Designing a minibinder against a flagellar basal body rod protein

A lone histidine, with a phenylalanine one helical turn away, sat in the middle of a long, mostly helical site on the target, a flagellar basal body rod protein. All structures here were computed, and the verdicts reflect predicted interface quality, not measured affinity.

Target sequence: MSISGILNTATSGMLAQQVRVSNVASNIANADTPGYRRLNTDLSADGAGVTATTARSTQEPVTPDVSNVDPLQEMTEMIGAHQAFAANAKVFEAGADMWDMLMSIKRD

Starting binder: LSEIFKQILSILDGAREDLRKVKKKSKKNADSGDESTKVQVVIASFLMDILDDQEEIVQRNMKRAKKLEKKEEEEERKEQ

Here is the predicted structure of the unmutated complex.
Amino acid sequence: MSISGILNTATSGMLAQQVRVSNVASNIANADTPGYRRLNTDLSADGAGVTATTARSTQEPVTPDVSNVDPLQEMTEMIGAHQAFAANAKVFEAGADMWDMLMSIKRD
Amino acid sequence: LSEIFKQILSILDGAREDLRKVKKKSKKNADSGDESTKVQVVIASFLMDILDDQEEIVQRNMKRAKKLEKKEEEEERKEQ
């Protein structure tokens, strides 16, 4: 795996997890919005990277005056998304460190 | 490469705005004594802290990405 491949995979993962975070934020903002159906985030492998797809839930709210958003579930989702985001950021930093070392050790 | 980080920052800003609205609305409703409103304030505060941490990470990584792009451009010129 090349250094460029590492960087692209890590940034793809960060973007995917950021979409996930954004969907959680939108769900929380609309938790008391009448008839709101929560946003689902689907993660799929795309070659070496990850792609996030947003889809509105097909599940109906319990009553028309509320949403189907569960705040505890959203907090759990956010924690997972942040952990994955931070992990990808660490991979990016490692790749960047390796690139910096290579540029510092130029033989020519 | 830095374009992806700009996109991430744009998404982060949108998420931050959504949570600010929740906190503002929940403060007004908290004066009415609604328990679910108090939970919303705690959740919004928690998520805002996570977003702040994420922005710091993105800014650092974007700075690194710009440096790498600059060095990559210099190397390409040497090959020509």
């Amino acid at each position: 795996m090349s250094i460029s491949g590492i960087l692209n995979t890590a940034t793809s993962g960060m973007l995917a997890q950021q979409v996930r975070v954004s969907n959680v934020a939108s769900n929380i903002a609309n938790a008391d919005t009448p008839g709101y159906r929560r946003l689902n985030t689907d993660l799929s492998a795309d070659g070496a990277g990850v792609t996030a797809t947003t889809a509105r839930s097909t599940q109906e709210p319990v009553t028309p005056d509320v949403s189907n958003v569960d705040p505890l579930q959203e907090m759990t989702e956010m924690i997972g998304a942040h952990q994955a985001f931070a992990a990808n950021a660490k991979v990016f930093e490692a790749g960047a460190d390796m690139w910096d070392m290579l540029m510092s050790i130029k033989r020519d | 490469l830095s374009e992806i980080f700009k996109q991430i920052l744009s998404i982060l800003d949108g998420a931050r705005e959504d949570l600010r609205k929740v906190k503002k609305k929940s403060k007004k409703n908290a004066d009415s004594g609604d328990e679910s409103t108090k939970v919303q304030v705690v959740i919004a505060s928690f998520l805002m802290d996570i977003l702040d941490d994420q922005e710091e990470i993105v800014q650092r990584n974007m700075k690194r990405a710009k440096k790498l792009e600059k060095k990559e451009e210099e190397e390409e010129r040497k090959e020509q």

The 80-residue binder laid two helices along the site. Its first followed the target from T11 to D32, while its second crossed I28 and ran from M75, past the central H82 and F85, to D100. Each variant was made from the best design so far, the incumbent, and compared with it.

The first variant was L12Y, in the binder's first helix, where leucine rested against target Q18. It scored below the starting design. Tyrosine only grazed Q18, suggesting that the larger ring fitted poorly there.

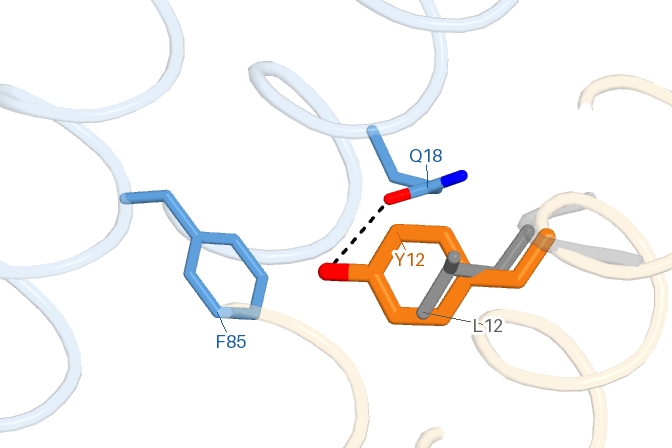
L12Y near target Q18 and F85, with the old side chain gray, the new one orange and target residues blue. Here and below, any dashes link polar atoms that lie close in one sampled model; only those that persist from model to model count as bonds in the text.

Next came I4M, A15K, L47F and R60Y together. Binder I4 had touched target T11 and L15, A15 had grazed S22 and A25, L47 had met I28 and M78, and R60 had paired with E93. The predicted effect was negative. F47 reached more of the target and K15 hydrogen-bonded to S26, but Y60 could not keep the salt bridge. That loss or crowding by the ring may have mattered, though neither was isolated.

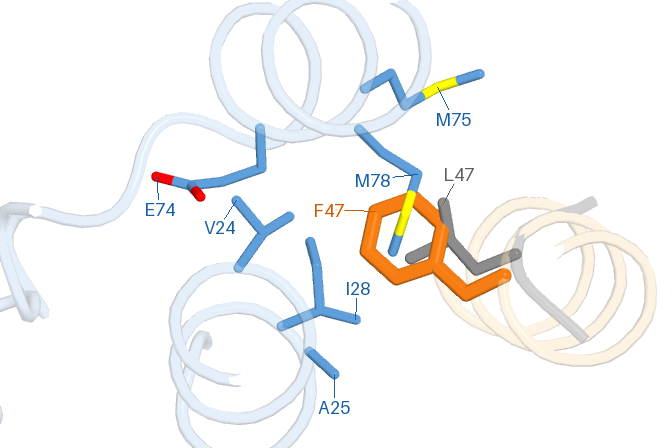
L47F among target V24, A25, I28, M75 and M78.

Q7N, F46W, R64A and E75Q followed. Binder F46 had lain on target M75 and I79, and R64 on F92 and A96 with salt bridges to D97 and D100; the other two made only glancing contact. Predicted binding was about unchanged. A64 lost the arginine's contacts while W46 added M78, so gains may have offset losses.

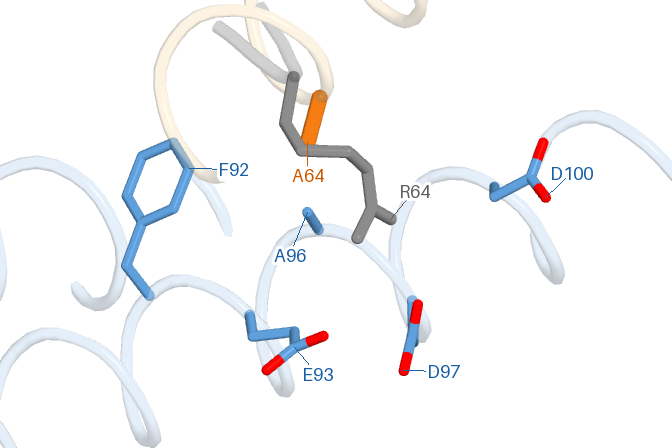
R64A beside target F92, A96, D97 and D100.

I11Q put an amide where the binder's isoleucine had touched target Q18 and V19. The variant scored level with the incumbent. Glutamine hydrogen-bonded to S22 and the V19 backbone, apparently a fair exchange for nonpolar packing.

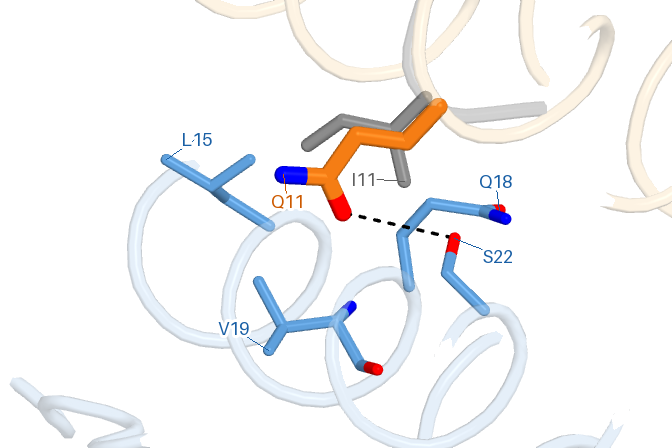
I11Q beside target Q18, V19 and S22.

D18L replaced a first-helix aspartate that contacted target A25 and A29 and hydrogen-bonded to S26. The predicted effect was neutral. Leucine lay against all three, perhaps making up for the missing bond.

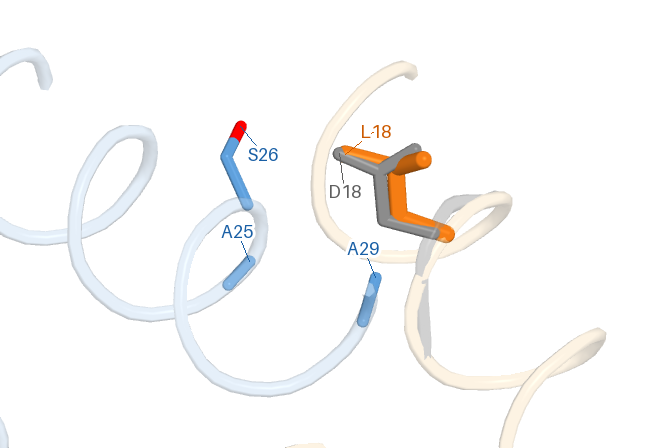
D18L facing target A25, S26 and A29.

L12F changed the binder leucine that leaned on target Q18. This was predicted to weaken binding, although the ring kept Q18 and added F85. The contacts did not explain the decline, but the tyrosine result also hinted at too little room for an aromatic.

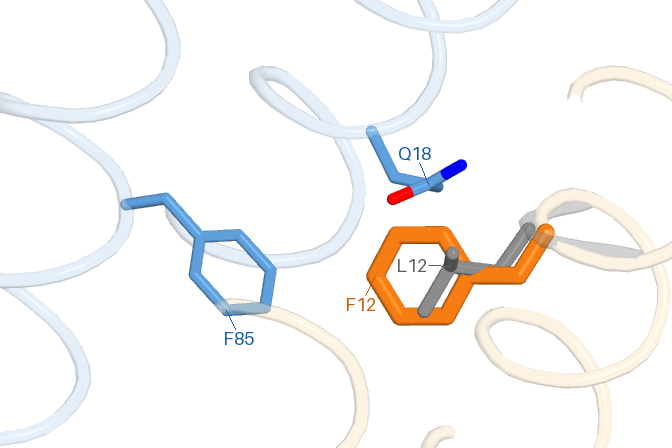
L12F near target Q18 and F85.

At the binder's N-terminus, L1Y replaced a leucine touching target T11. The prediction hardly moved. Tyrosine settled against L7 and N8 instead, seemingly trading one patch for a comparable one.

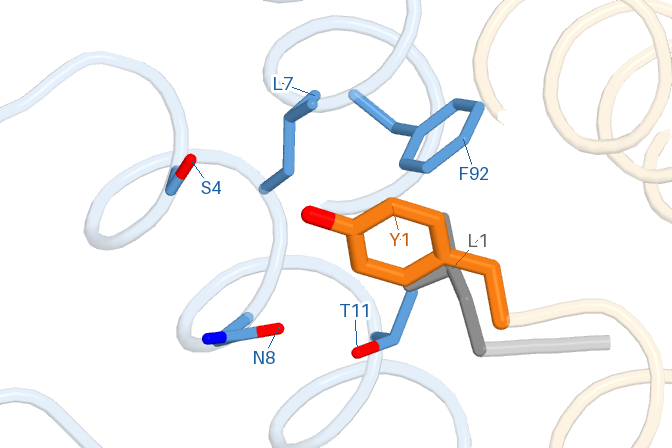
L1Y near target L7, N8, T11 and F92.

L19M altered a first-helix leucine seated on target A25 and I28. It scored alongside the incumbent. Methionine kept both partners, as might be expected of a flexible nonpolar residue of similar size.

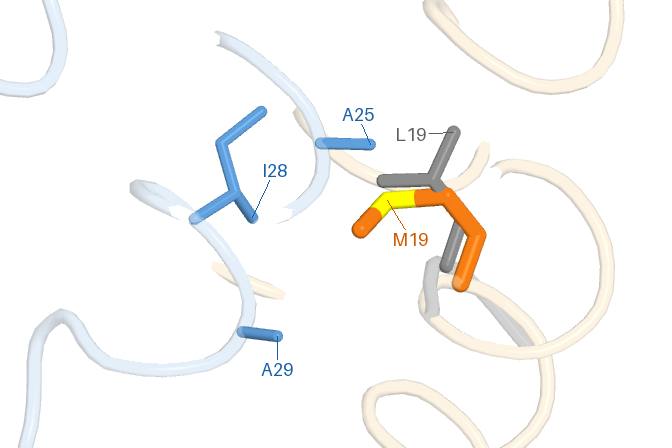
L19M beside target A25, I28 and A29.

I43L, L47A, D53A and V58T all fell in the binder's second helix. I43 had contacted target I28 and M75, L47 had met I28 and M78, D53 had brushed H82, and V58 had touched F85. There was no clear predicted change. A47 and T58 kept only faint contact, but L43 reached P71 and binder Q40 bonded to the target's I28 backbone, possibly compensating.

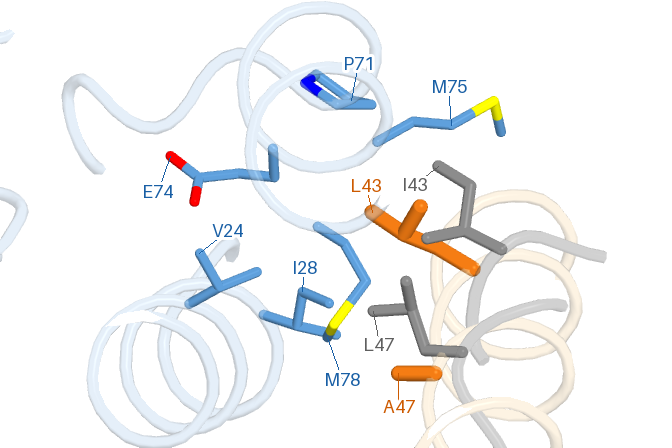
I43L and L47A among target I28, P71, M75 and M78.

L68I moved the branch point of a binder side chain lying on target A96 and W99. Predicted binding held steady, probably because isoleucine covered the same residues. Nearby, binder K71 exchanged its salt bridge to D100 for contact with W99.

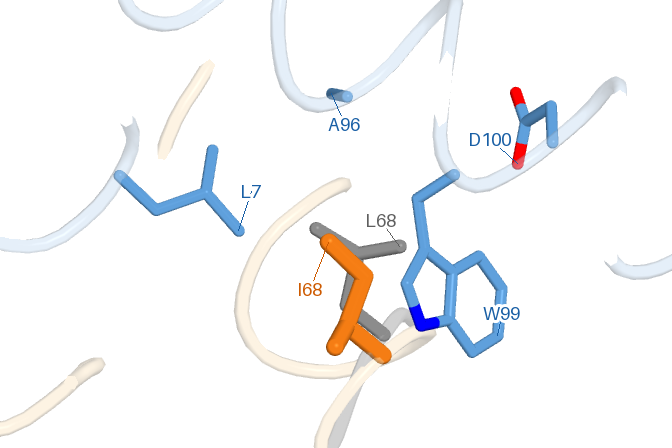
L68I beside target A96, W99 and D100.

Q54M replaced the binder glutamine that hydrogen-bonded to target H82 and rested on F85. The variant roughly tied with the incumbent. Methionine lost the bond but fitted against V21, H82 and F85, so nonpolar contact could apparently stand in for it.

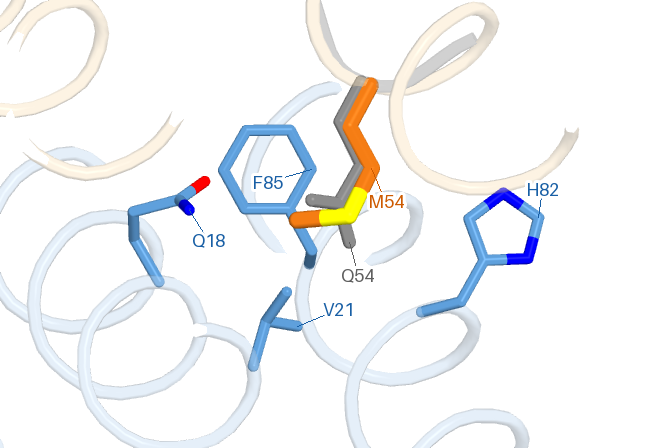
Q54M among target Q18, V21, H82 and F85.

K25L removed a first-helix lysine paired with target D32. The predicted effect was negligible. Leucine found no lasting partner, suggesting that this salt bridge at the rim contributed little, as is common for charges exposed to water.

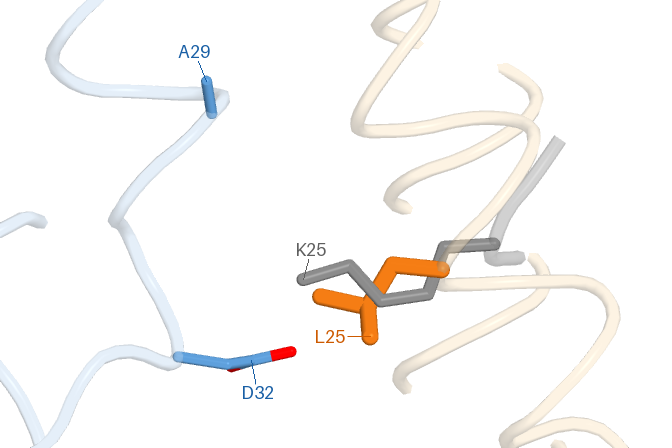
K25L near target A29 and D32.

Another variant combined I4A, I8R, D18N and R64V. Binder I4 had covered target T11 and L15, and I8 had nestled among M14, L15, Q18 and F85; D18 had bonded to S26, and R64 to D97 and D100. It scored below the incumbent. R8 hydrogen-bonded to Q18 but lost F85, N18 kept the S26 bond, and A4 and V64 scarcely reached the target. Thinner packing and a charge in a largely nonpolar patch were plausible causes, but could not be separated from the lost salt bridges.

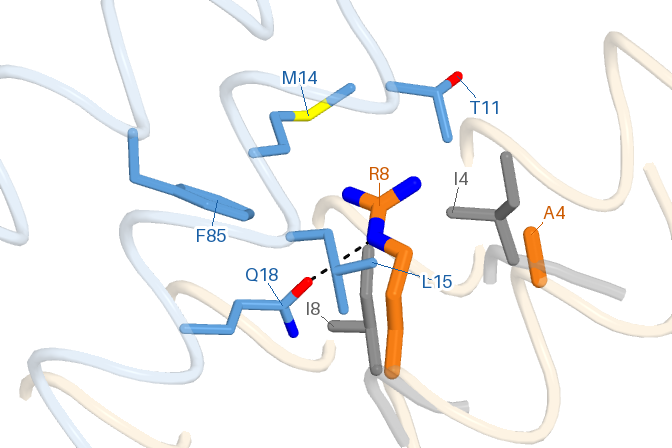
I8R and I4A beside target T11, M14, L15, Q18 and F85.

I43L, D53G, Q54E and N61D came together. Binder I43 had met target I28 and M75, D53 had skimmed H82, Q54 had engaged H82 and F85, and N61 had touched F92. Predicted binding stayed about the same. E54 hydrogen-bonded to both Q18 and H82, and L43 added P71 and M78. G53 lost contact and D61 sat near the like-charged E93, which may have cancelled those gains.

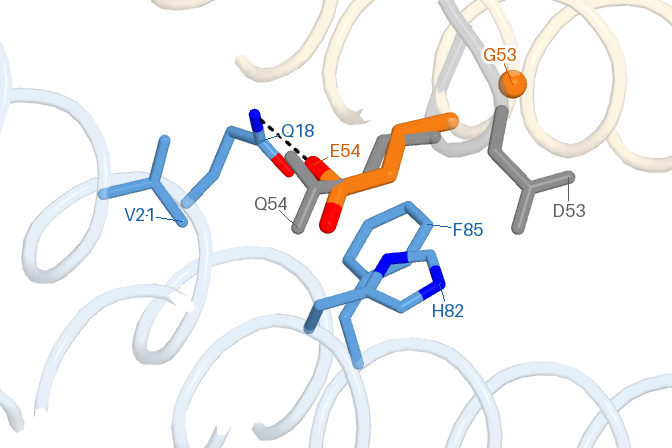
Q54E and D53G near target Q18, V21, H82 and F85.

Q54Y placed a ring where the binder's glutamine met target H82 and F85. The predicted effect was negative. Tyrosine touched Q18, V21, H82 and F85 and bonded to the backbone of A81 and H82, so the contacts alone gave no explanation. Since methionine had been tolerated, rigid bulk was a possible cause.

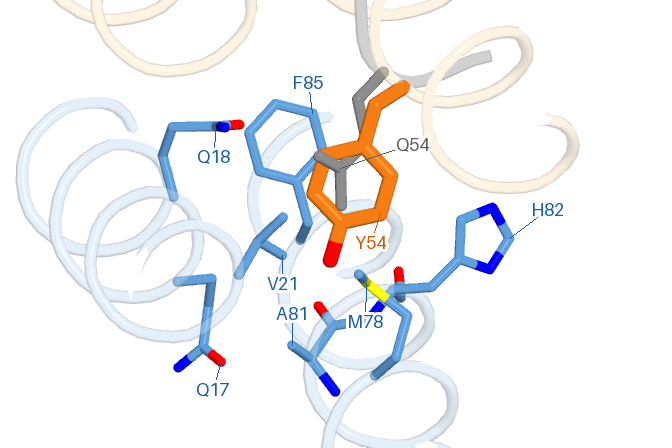
Q54Y among target Q18, V21, A81, H82 and F85.

L1M changed the binder's terminal leucine, which lay on target T11. It scored above the incumbent and was carried forward. Methionine contacted L7 and F92, spanning two target helices. Its flexible chain presumably allowed a fit against F92 that neither leucine nor tyrosine had found.

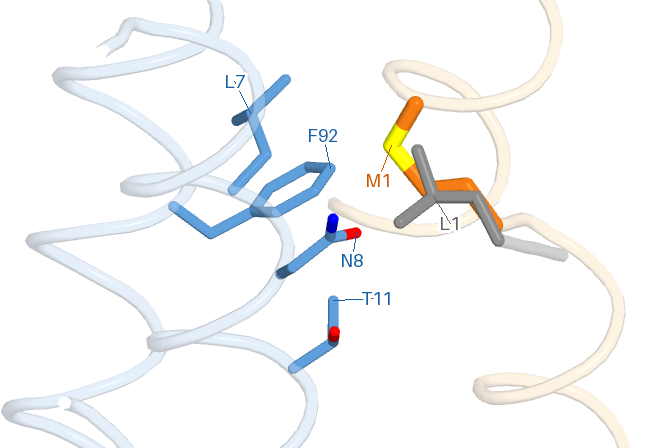
L1M near target L7, N8, T11 and F92.

On that background came D18L, I50V, Q54N and E72M. Binder D18 had contacted target A25, S26 and A29, I50 had lain on M78 and H82, Q54 now bonded to both Q18 and H82, and E72 touched W99. The set was predicted to strengthen binding, and all four replacements joined L1M in the new incumbent. L18 rested on S26, the smaller V50 and N54 kept their partners, and M72 lay against W99. Shorter central residues may have let the helices seat better, and methionine may have suited tryptophan better than glutamate did. None could be credited individually, and D18L alone had earlier been neutral.

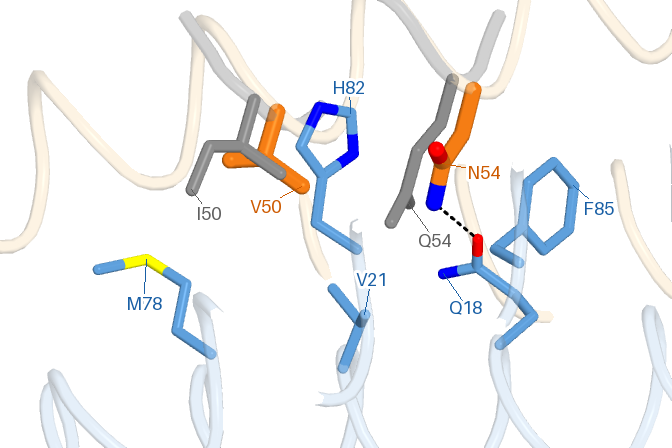
Q54N and I50V among target Q18, M78, H82 and F85.

I11M, A15V, V50L and R64K were then combined. Binder I11 had contacted target Q18, V19 and S22, A15 had touched S22, V50 had met M78 and H82, and R64 had lain on A96 while pairing with D97 and D100. The variant scored below the incumbent. V15 and L50 kept the same partners, M11 lost a backbone hydrogen bond to S22, and K64 paired with E93 and D97 instead. Extra bulk could have disturbed the fit, but the cause remained unresolved.

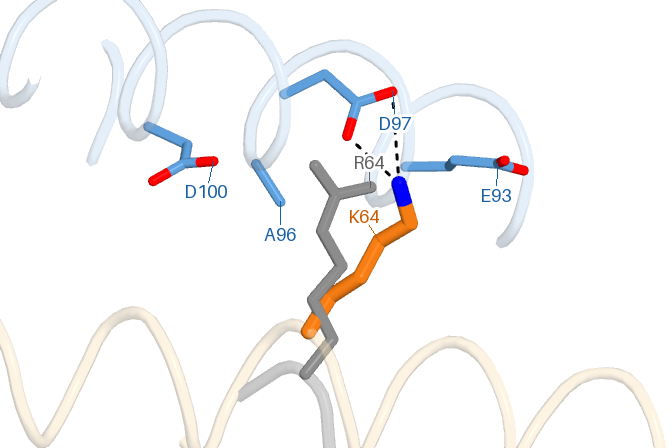
R64K beside target E93, A96, D97 and D100.

G14D replaced a first-helix glycine that had no stable contact with the target. The predicted effect was neutral. Aspartate made none either, probably because the position lay outside the interface.

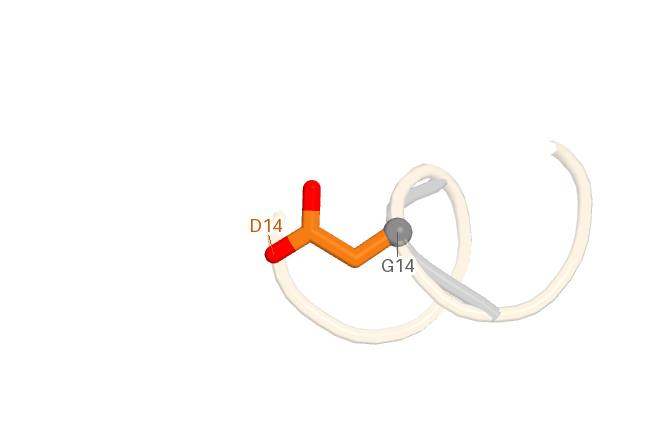
G14D, with no target residue close enough to be drawn.

The best design overall carried L1M, D18L, I50V, Q54N and E72M. It scored far above the start, and its interface was predicted with confidence.

Final binder: MSEIFKQILSILDGARELLRKVKKKSKKNADSGDESTKVQVVIASFLMDVLDDNEEIVQRNMKRAKKLEKKMEEEERKEQ

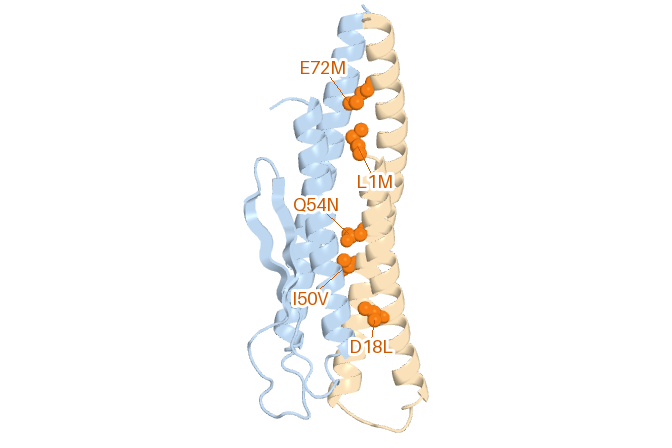
The final complex, with the target pale blue, the binder pale orange and side chains that differ from the start as orange spheres.

Taken together, the predictions favored a long, mostly nonpolar binder face with a compact polar center. At one end, flexible M1 reached target L7 and F92, the only gain traced to a single replacement, while binder I4, F5 and I8 covered T11, M14 and L15. Binder I43, F46, L47 and V50 supplied nonpolar packing around target I28, M75 and M78, and I57 and V58 covered F85. In the center, binder N54 hydrogen-bonded to target Q18 and H82, although methionine had also been tolerated at that position. Farther along, binder L68 and M72 met target W99, and R60, R64 and K71 offered positive charges to E93, D97 and D100, though not every salt bridge appeared necessary.

The predictions were tolerant of the single replacements at binder positions 11, 14, 18, 19, 25 and 68. They disfavored aromatic rings at 12 and tyrosine at 54, even where these added contacts, and, less certainly, combinations that put charge at 8 while trimming 4, or that enlarged 15 along with 47 or 50.